# Fitting a minibinder to a GIY-YIG domain

A surface that mixes oily side chains with charged and polar ones poses a chemical problem. Covering the oily groups is favorable, but each polar group that loses its water needs a new partner. Here such a surface belongs to a GIY-YIG domain-containing protein, and the binder is a 67-residue helical minibinder. All structures and binding effects are computed rather than measured, and reflect how a structure prediction model judges the interface.

Target sequence: MVEKFTNWVQWEDRNSLVGIKYPGIYCIAVSSKPLNTFDFIPELEYIGMTNSKSGLRSRLNQFDDTIKKKRTNHGGADRFLYAYQNYDEVKSNIYVAIRPFECNIKNPLPKDLRIMGEVAKCEYDCWAIYIEKNGKYPKFNDMSNAPKFSKSK

Starting binder: MDESIFNGDSVEQYEEAARRISSPIDRLRLLLSFDFFLRINGLDDDEIYDRAMKKIADGFEELDRRQ

Co-folded model of the target and the binder:
Amino acid sequence: MVEKFTNWVQWEDRNSLVGIKYPGIYCIAVSSKPLNTFDFIPELEYIGMTNSKSGLRSRLNQFDDTIKKKRTNHGGADRFLYAYQNYDEVKSNIYVAIRPFECNIKNPLPKDLRIMGEVAKCEYDCWAIYIEKNGKYPKFNDMSNAPKFSKSK
Amino acid sequence: MDESIFNGDSVEQYEEAARRISSPIDRLRLLLSFDFFLRINGLDDDEIYDRAMKKIADGFEELDRRQ
């Protein structure tokens, strides 16, 4: 299982990951120390999956675009500089690794649909392995453990 | 704060949470929880997913404007 994943890379280097244009699994870790060899370590906080037609690259870039402040400056270099400084924590503390599945997701043949099914199964397999090693779901894959925001009722 | 995990029951709850989260790491963590919420509820069709993510982005932007 782990041998089919890329190594960990820092978030800013995510687009260098081999196979990022394909569907697959993405794993997000938060660590102040360098990560390299992929494994289901406690620092891994999320296991995600996409069979979207735009693949892993678009999914990860969408996260990045969403957390960034809008970089279109209307006259405030201060706003741009502030956003860049706050973003450094993401660049240096967030790691990503992927397990791509090479298939034609845009015009899938029957064989490609079977591969897309393997992606969905792989997410469950990854959860199972993570739990075996760490005794719990990844932090952000566990709906049963988190306090609900609705407590303000 | 990595001790705090937000899990909402609706897109609106995630939008509301977004208006109170300014840290980029905590914003990413909210988006991971939201990604999972959308996928387990079958709201992960590309068009639906993109609209949902824009709502969260609007919440972040609204907070940034007030600061």

Each mutant is made from, and compared with, the baseline, meaning the best design so far. Residues belong to the binder unless marked as the target's.

## 1. S23G + L31F

How does S23G + L31F compare with the baseline in affinity?

Prediction: It falls short. In helix 2, L31 rests against target F63, T66 and I67, whereas F31 loses the isoleucine contact. Loop position 23 has no lasting contact either way. The ring may fit poorly, or glycine may loosen the loop.

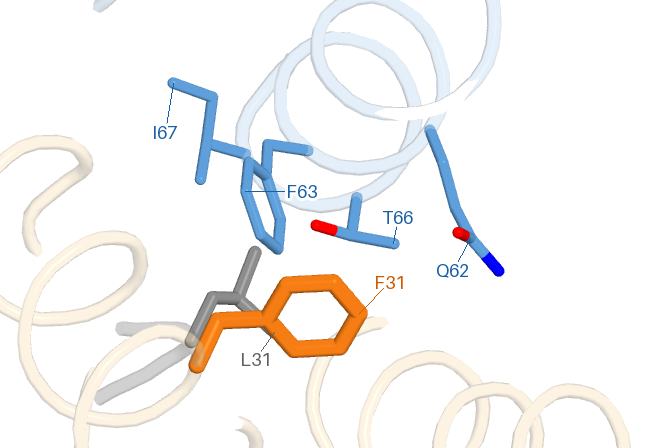
L31F, with the old side chain gray, the new one orange, and target Q62, F63, T66 and I67 blue. Dashes in these pictures mark polar contacts in a single prediction; the description keeps to bonds found in a majority of the models.

## 2. Y49Q

Does Y49Q make a better, worse or equivalent binder?

Prediction: A far worse binder. Y49 in helix 3 lies against target R59 and Q62, and with glutamine the binder cannot be placed reliably. The broad ring probably offers a packing surface that a flexible amide lacks.

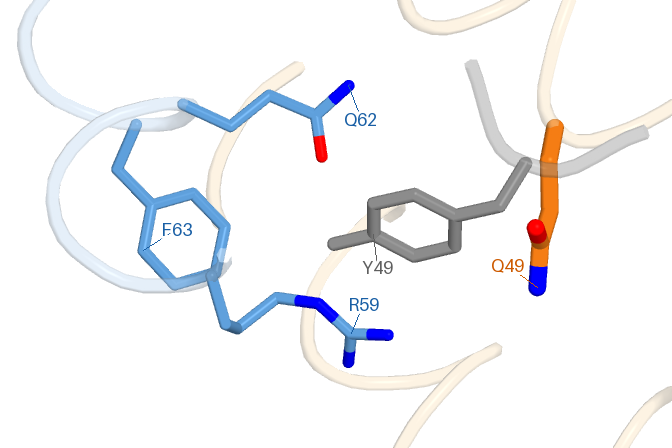
Y49Q overlaid on the baseline pose, with target R59, Q62 and F63.

## 3. F6L + R29Y + Y49F

What does F6L + R29Y + Y49F do to the interaction?

Prediction: It loosens it greatly, leaving no dependable pose. In the baseline, loop residue F6 touches target F149, R29 in helix 2 forms a salt bridge with target E45, and Y49 meets target R59 and Q62. Losing the ring, charge or hydroxyl, respectively, could contribute.

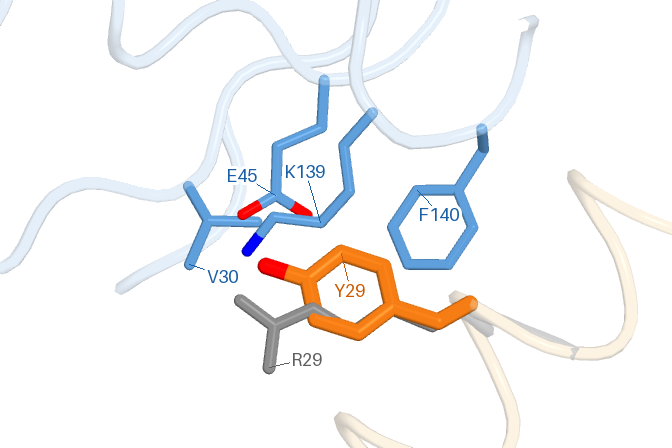
R29Y overlaid on the baseline pose, with target E45, K139 and F140.

## 4. R29Y + F36Y + A57Q

Is R29Y + F36Y + A57Q a gain-of-affinity combination?

Prediction: No, affinity falls sharply, and the binding mode becomes uncertain. Besides removing the R29 charge, it adds a hydroxyl where F36 in helix 2 nestles against target Y46, W127, N141 and M143. It also enlarges A57 in helix 3, which grazes target T66. Crowding may compound the missing salt bridge.

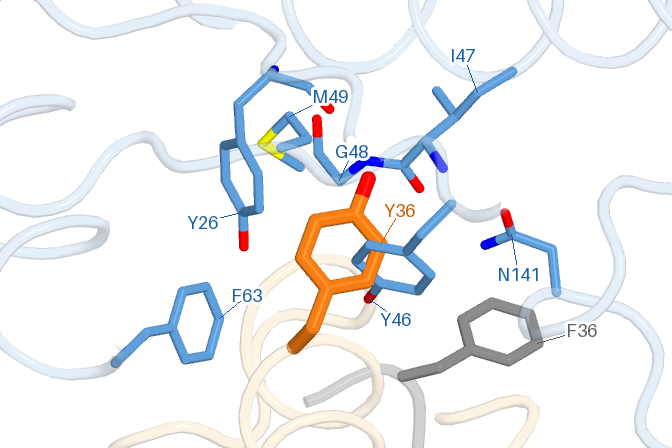
F36Y overlaid on the baseline pose, with target Y26, Y46 and N141.

## 5. E16D + L31F

Where does E16D + L31F rank against the baseline in binding?

Prediction: Far below it. F31 keeps leucine's partners, target F63, T66 and I67, and position 16 in helix 1 stays clear of the interface. I25 trades target E89 for target V30. These contacts do not explain so large a drop.

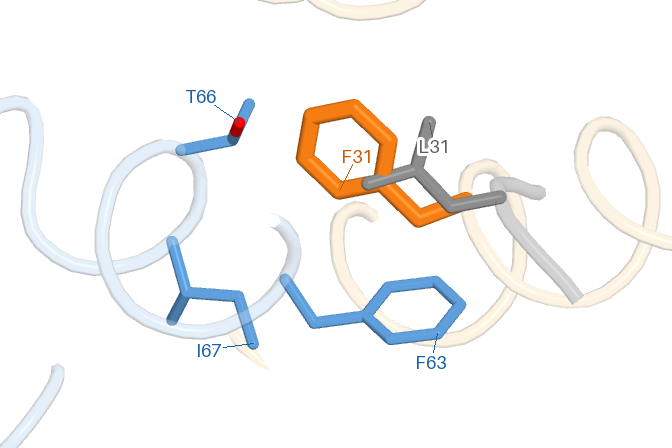
L31F with target F63, T66 and I67.

## 6. D35E + F36S + F60L

How does the affinity of D35E + F36S + F60L compare with the baseline's?

Prediction: It falls far short, with no convincing placement. D35 in helix 2 hydrogen-bonds to target Y26 and Y46 and pairs with target R59, a network that the longer glutamate may overshoot. Serine removes the F36 ring, and leucine shrinks F60, which meets target T66 from helix 3.

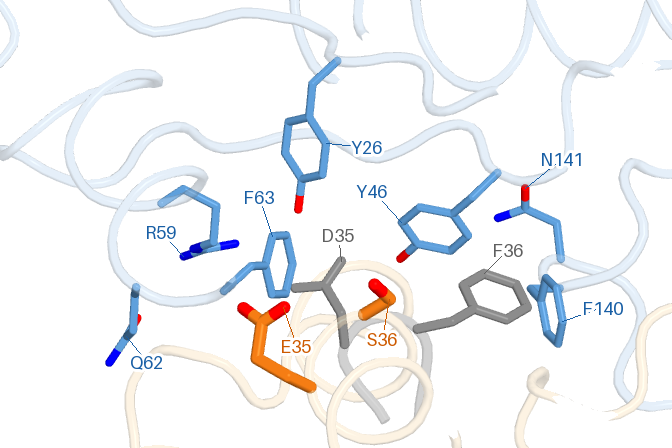
F36S and D35E overlaid on the baseline pose, with target Y26, Y46, R59 and N141.

## 7. D2W + P24M + L31W

Is D2W + P24M + L31W better, worse or equivalent as a binder?

Prediction: Worse. Loop residue D2 skims target K139, whereas W2 reaches target F140. In helix 2, M24 keeps proline's contacts with target N86 and Y87 and adds target I67 and V90. W31 exchanges target I67 for target Q62, while I5 leaves target K139 and F140. The added bulk may displace useful packing.

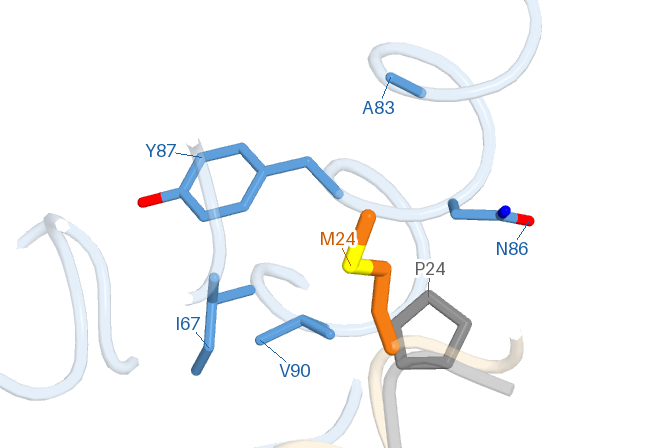
P24M with target I67, N86, Y87 and V90.

## 8. R29Y

What does R29Y alone do to the interaction?

Prediction: It loosens it severely, and no reliable pose remains. R29 pairs with target E45 and leans on target F140, which apparently outweighs repulsion from nearby target K139. Tyrosine cannot supply that charge. This substitution alone could account for mutants 3 and 4, leaving their other changes unjudged.

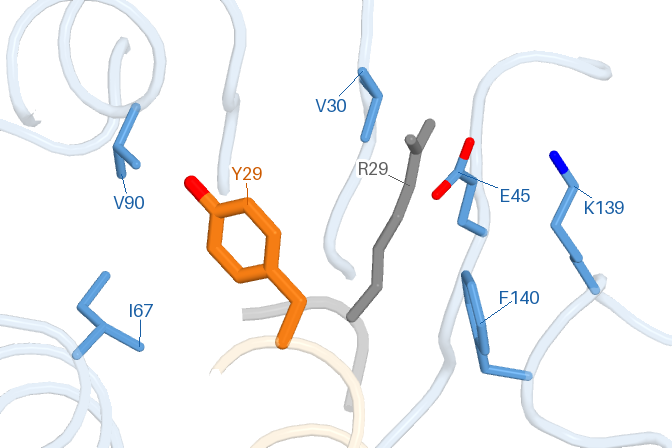
R29Y overlaid on the baseline pose, with target V30, E45, K139 and F140.

## 9. S22G + L28M

Does S22G + L28M bring a gain in affinity?

Prediction: Yes, affinity improves, and this mutant becomes the baseline. In helix 2, M28 retains leucine's contacts with target I67 and I94 and also reaches target W11 and F63. Its longer, flexible chain plausibly fills this hydrophobic pocket better. Loop position 22 has no stable contact before or after, but may still contribute.

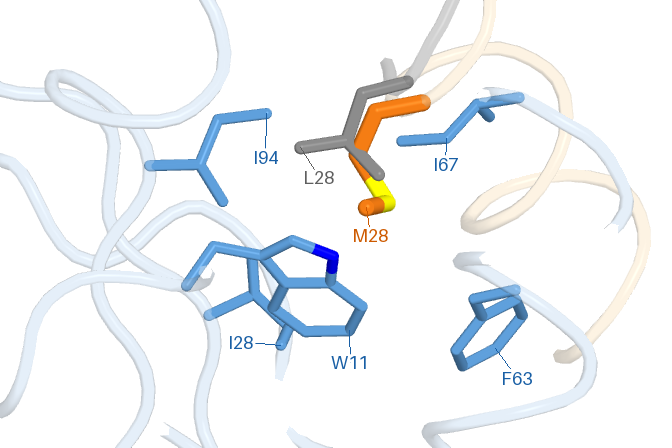
L28M with target W11, I28, F63, I67 and I94.

## 10. D35E + F60S

How should D35E + F60S be ranked against the baseline?

Prediction: Far below it, without a trustworthy pose. Glutamate may again disturb the network with target Y26, Y46 and R59, while serine removes the ring covering target T66. Their effects cannot be separated.

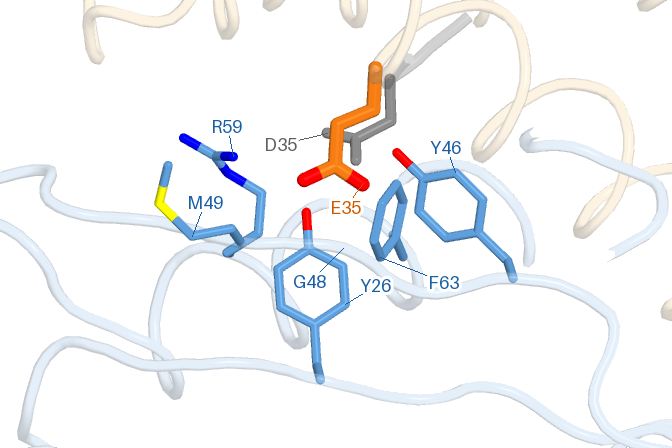
D35E overlaid on the baseline pose, with target Y26, Y46 and R59.

## 11. I25L

How does I25L compare with the baseline in affinity?

Prediction: It outperforms the baseline and is carried forward. I25 in helix 2 touches target V90, whereas L25 settles against target V30 and I94. Moving the branch point outward seems to suit this nonpolar patch. The N-terminal loop also adjusts, with F6 replacing I5 against target F140.

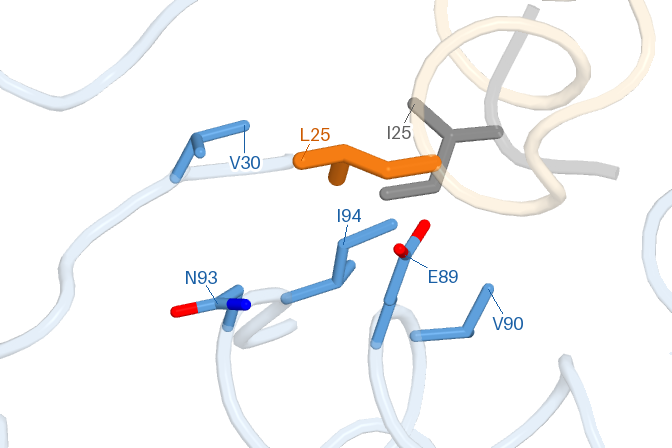
I25L with target V30, V90 and I94.

## 12. S4R + D9S

Does S4R + D9S make a better, worse or equivalent binder?

Prediction: Roughly equivalent, so the baseline stays. Neither loop position holds a persistent contact before or after. The pose shifts, bringing Y14 and A17 onto target F149 while F6 leaves target F140, so gains and losses may cancel.

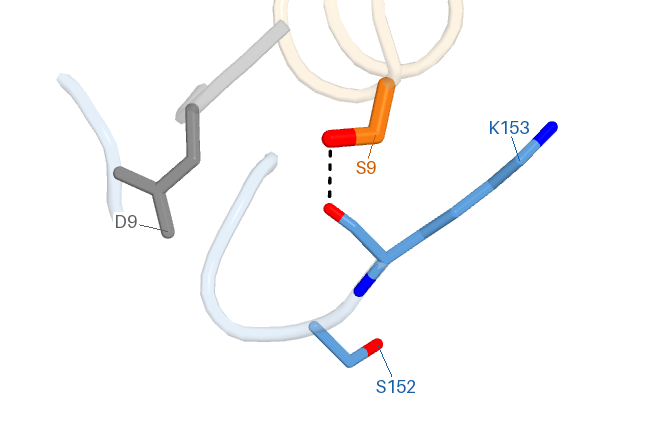
D9S with the baseline binder overlaid on the new pose, near target S152 and K153.

## 13. A57K + R65L

What happens to the interaction with A57K + R65L?

Prediction: It loosens greatly, and the binder's position becomes uncertain. In helix 3, A57 only brushes target T66, as R65 does target R79. Such light contacts explain little, though lysine may lack room where alanine fits.

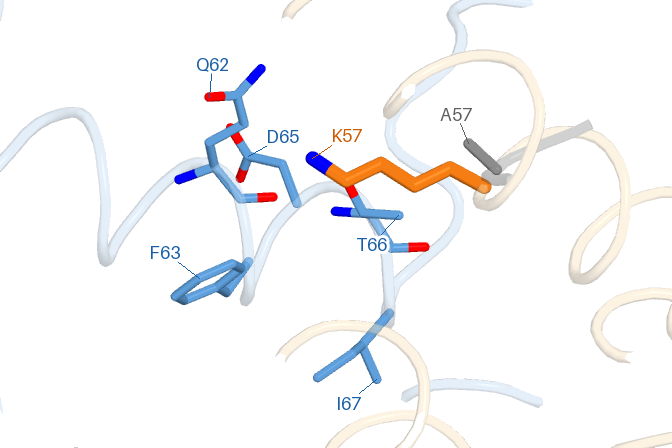
A57K overlaid on the baseline pose, with target Q62, D65 and T66.

## 14. G22S + F34L

Is G22S + F34L a gain-of-affinity pair?

Prediction: No, it reduces affinity. Neither position engages the target steadily in either design, so direct contacts give no explanation. The loop may prefer glycine, or F34 in helix 2 may support the binder's own fold.

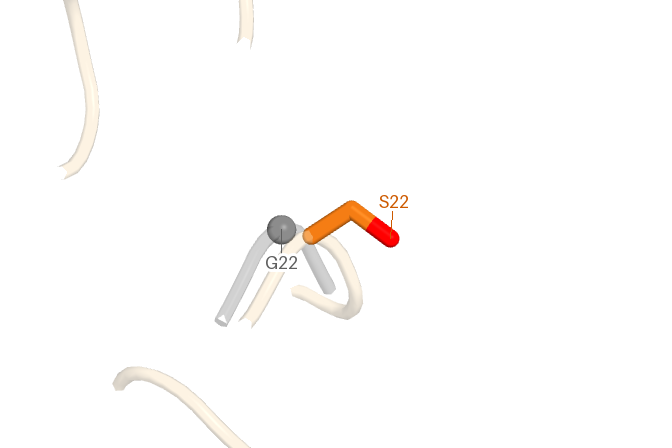
G22S, with no target residue near enough to draw.

## 15. P24D

Where does P24D rank against the baseline in binding?

Prediction: Far below it, with no settled binding mode. P24 sits against target N86 and Y87. Aspartate replaces a rigid nonpolar ring with a charge that is probably costly to shield from water there.

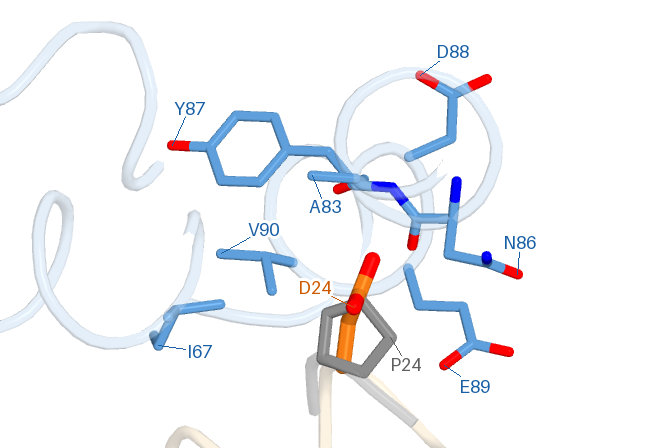
P24D overlaid on the baseline pose, with target N86, Y87, D88 and E89.

## 16. F6Y + D35E + F36A

How does F6Y + D35E + F36A compare with the baseline in affinity?

Prediction: It falls far short and cannot be placed with confidence. F6 gains a hydroxyl beside target F140, the acid at 35 lengthens, and alanine removes the ring lying against target Y46 and W127. The helix 2 changes are plausible causes, but neither is isolated.

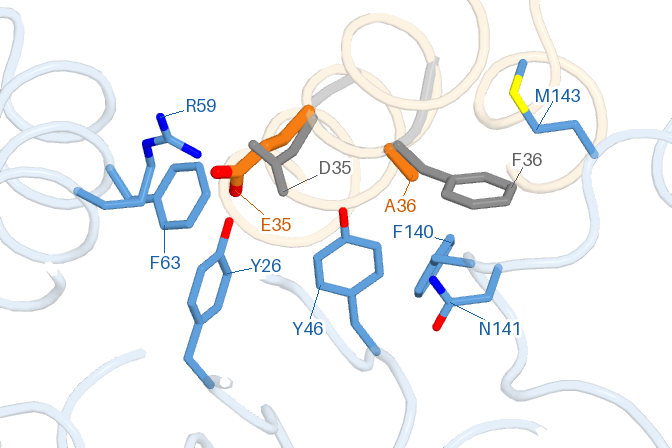
D35E and F36A overlaid on the baseline pose, with target Y26, Y46, R59 and M143.

## 17. M53R

Is the M53R mutant a better, worse or equivalent binder?

Prediction: Far worse, with no credible pose. M53 in helix 3 fits against target Q62, F63 and T66. Arginine probably pushes a bulky charge into a spot where those partners cannot neutralize it.

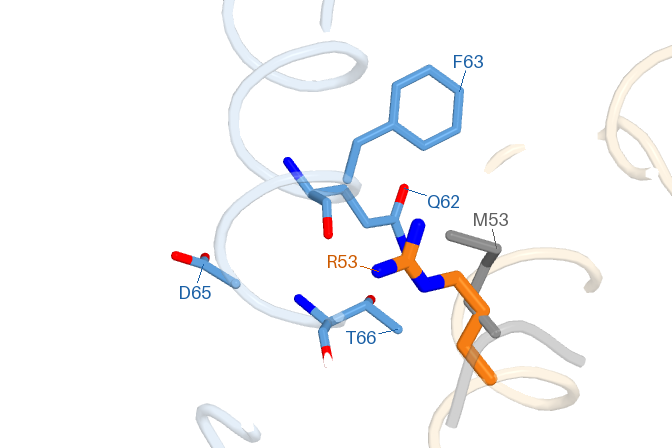
M53R overlaid on the baseline pose, with target Q62, F63, D65 and T66.

## 18. D9R + L31I + I40M

What does D9R + L31I + I40M do to the interaction?

Prediction: It tightens it, giving a new baseline. I40 in helix 2 has no consistent partner, but M40 reaches target W127, A146 and F149. I31 preserves the contacts with target F63, T66 and I67, and R9 merely grazes target N145. Methionine's reach is a plausible explanation, although the credit cannot be divided.

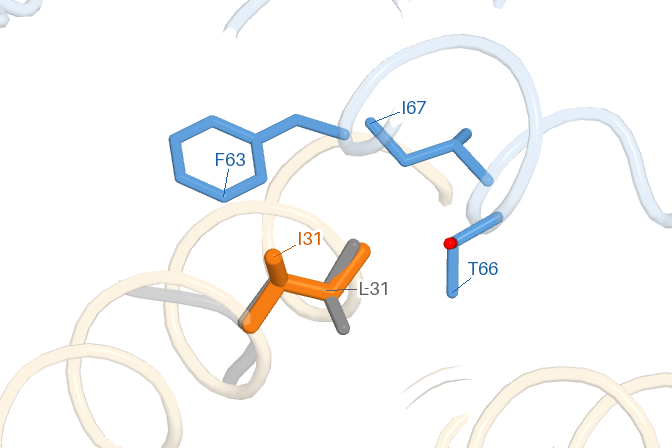
L31I with target F63, T66 and I67.

## 19. R27E

Is R27E a gain-of-affinity substitution?

Prediction: No, affinity drops steeply, and no dependable pose emerges. R27 in helix 2 only skims target I67, which does not explain the loss. Reversing the charge may upset longer-range electrostatics or the binder's own structure.

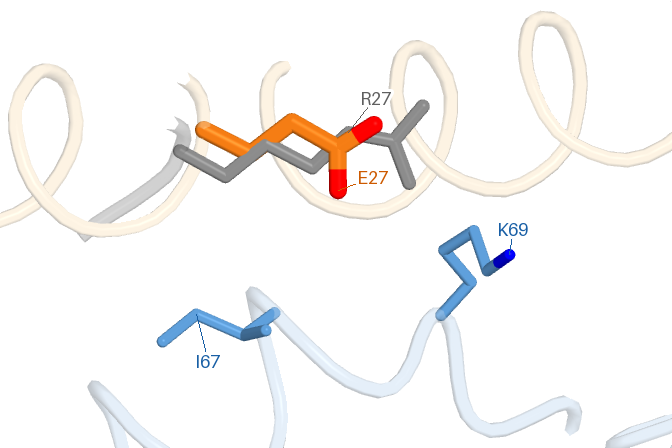
R27E overlaid on the baseline pose, with target I67 and K69.

## What this target wants

The best design is mutant 18, which carries D9R + S22G + I25L + L28M + L31I + I40M and is predicted to bind far better than the start.

Final binder: MDESIFNGRSVEQYEEAARRIGSPLDRMRLILSFDFFLRMNGLDDDEIYDRAMKKIADGFEELDRRQ

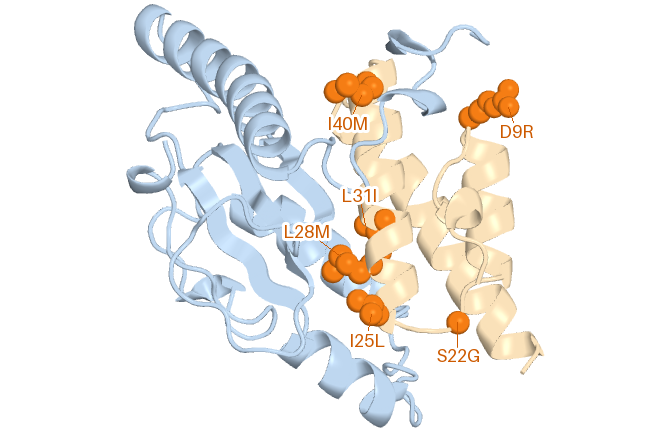
The final complex, with the target pale blue, the binder pale orange, and side chains that differ from the start as orange spheres.

The predictions favor an interface built on helix 2, with well-fitted aliphatic side chains: leucine at 25 against target V30 and I94, methionine at 28 reaching target W11 and F63, isoleucine at 31, and methionine at 40 beside target W127 and F149. Of these, only I25L is tested alone.

They also favor keeping R29 opposite target E45, D35 among target Y26, Y46 and R59, and F36 against target Y46 and W127, although the evidence for 35 and 36 comes from combined substitutions. R39 pairs with target E123 but is never varied. Helix 3 does best with an aromatic residue at 49 and an uncharged, flexible one at 53.

The predictions argue against acids at 24 or 27, tyrosine at 29, glutamine at 49, arginine at 53 and, less directly, large rings at 31. Overall, they favor refining the shape and reach of nonpolar side chains while preserving the central charge pairs.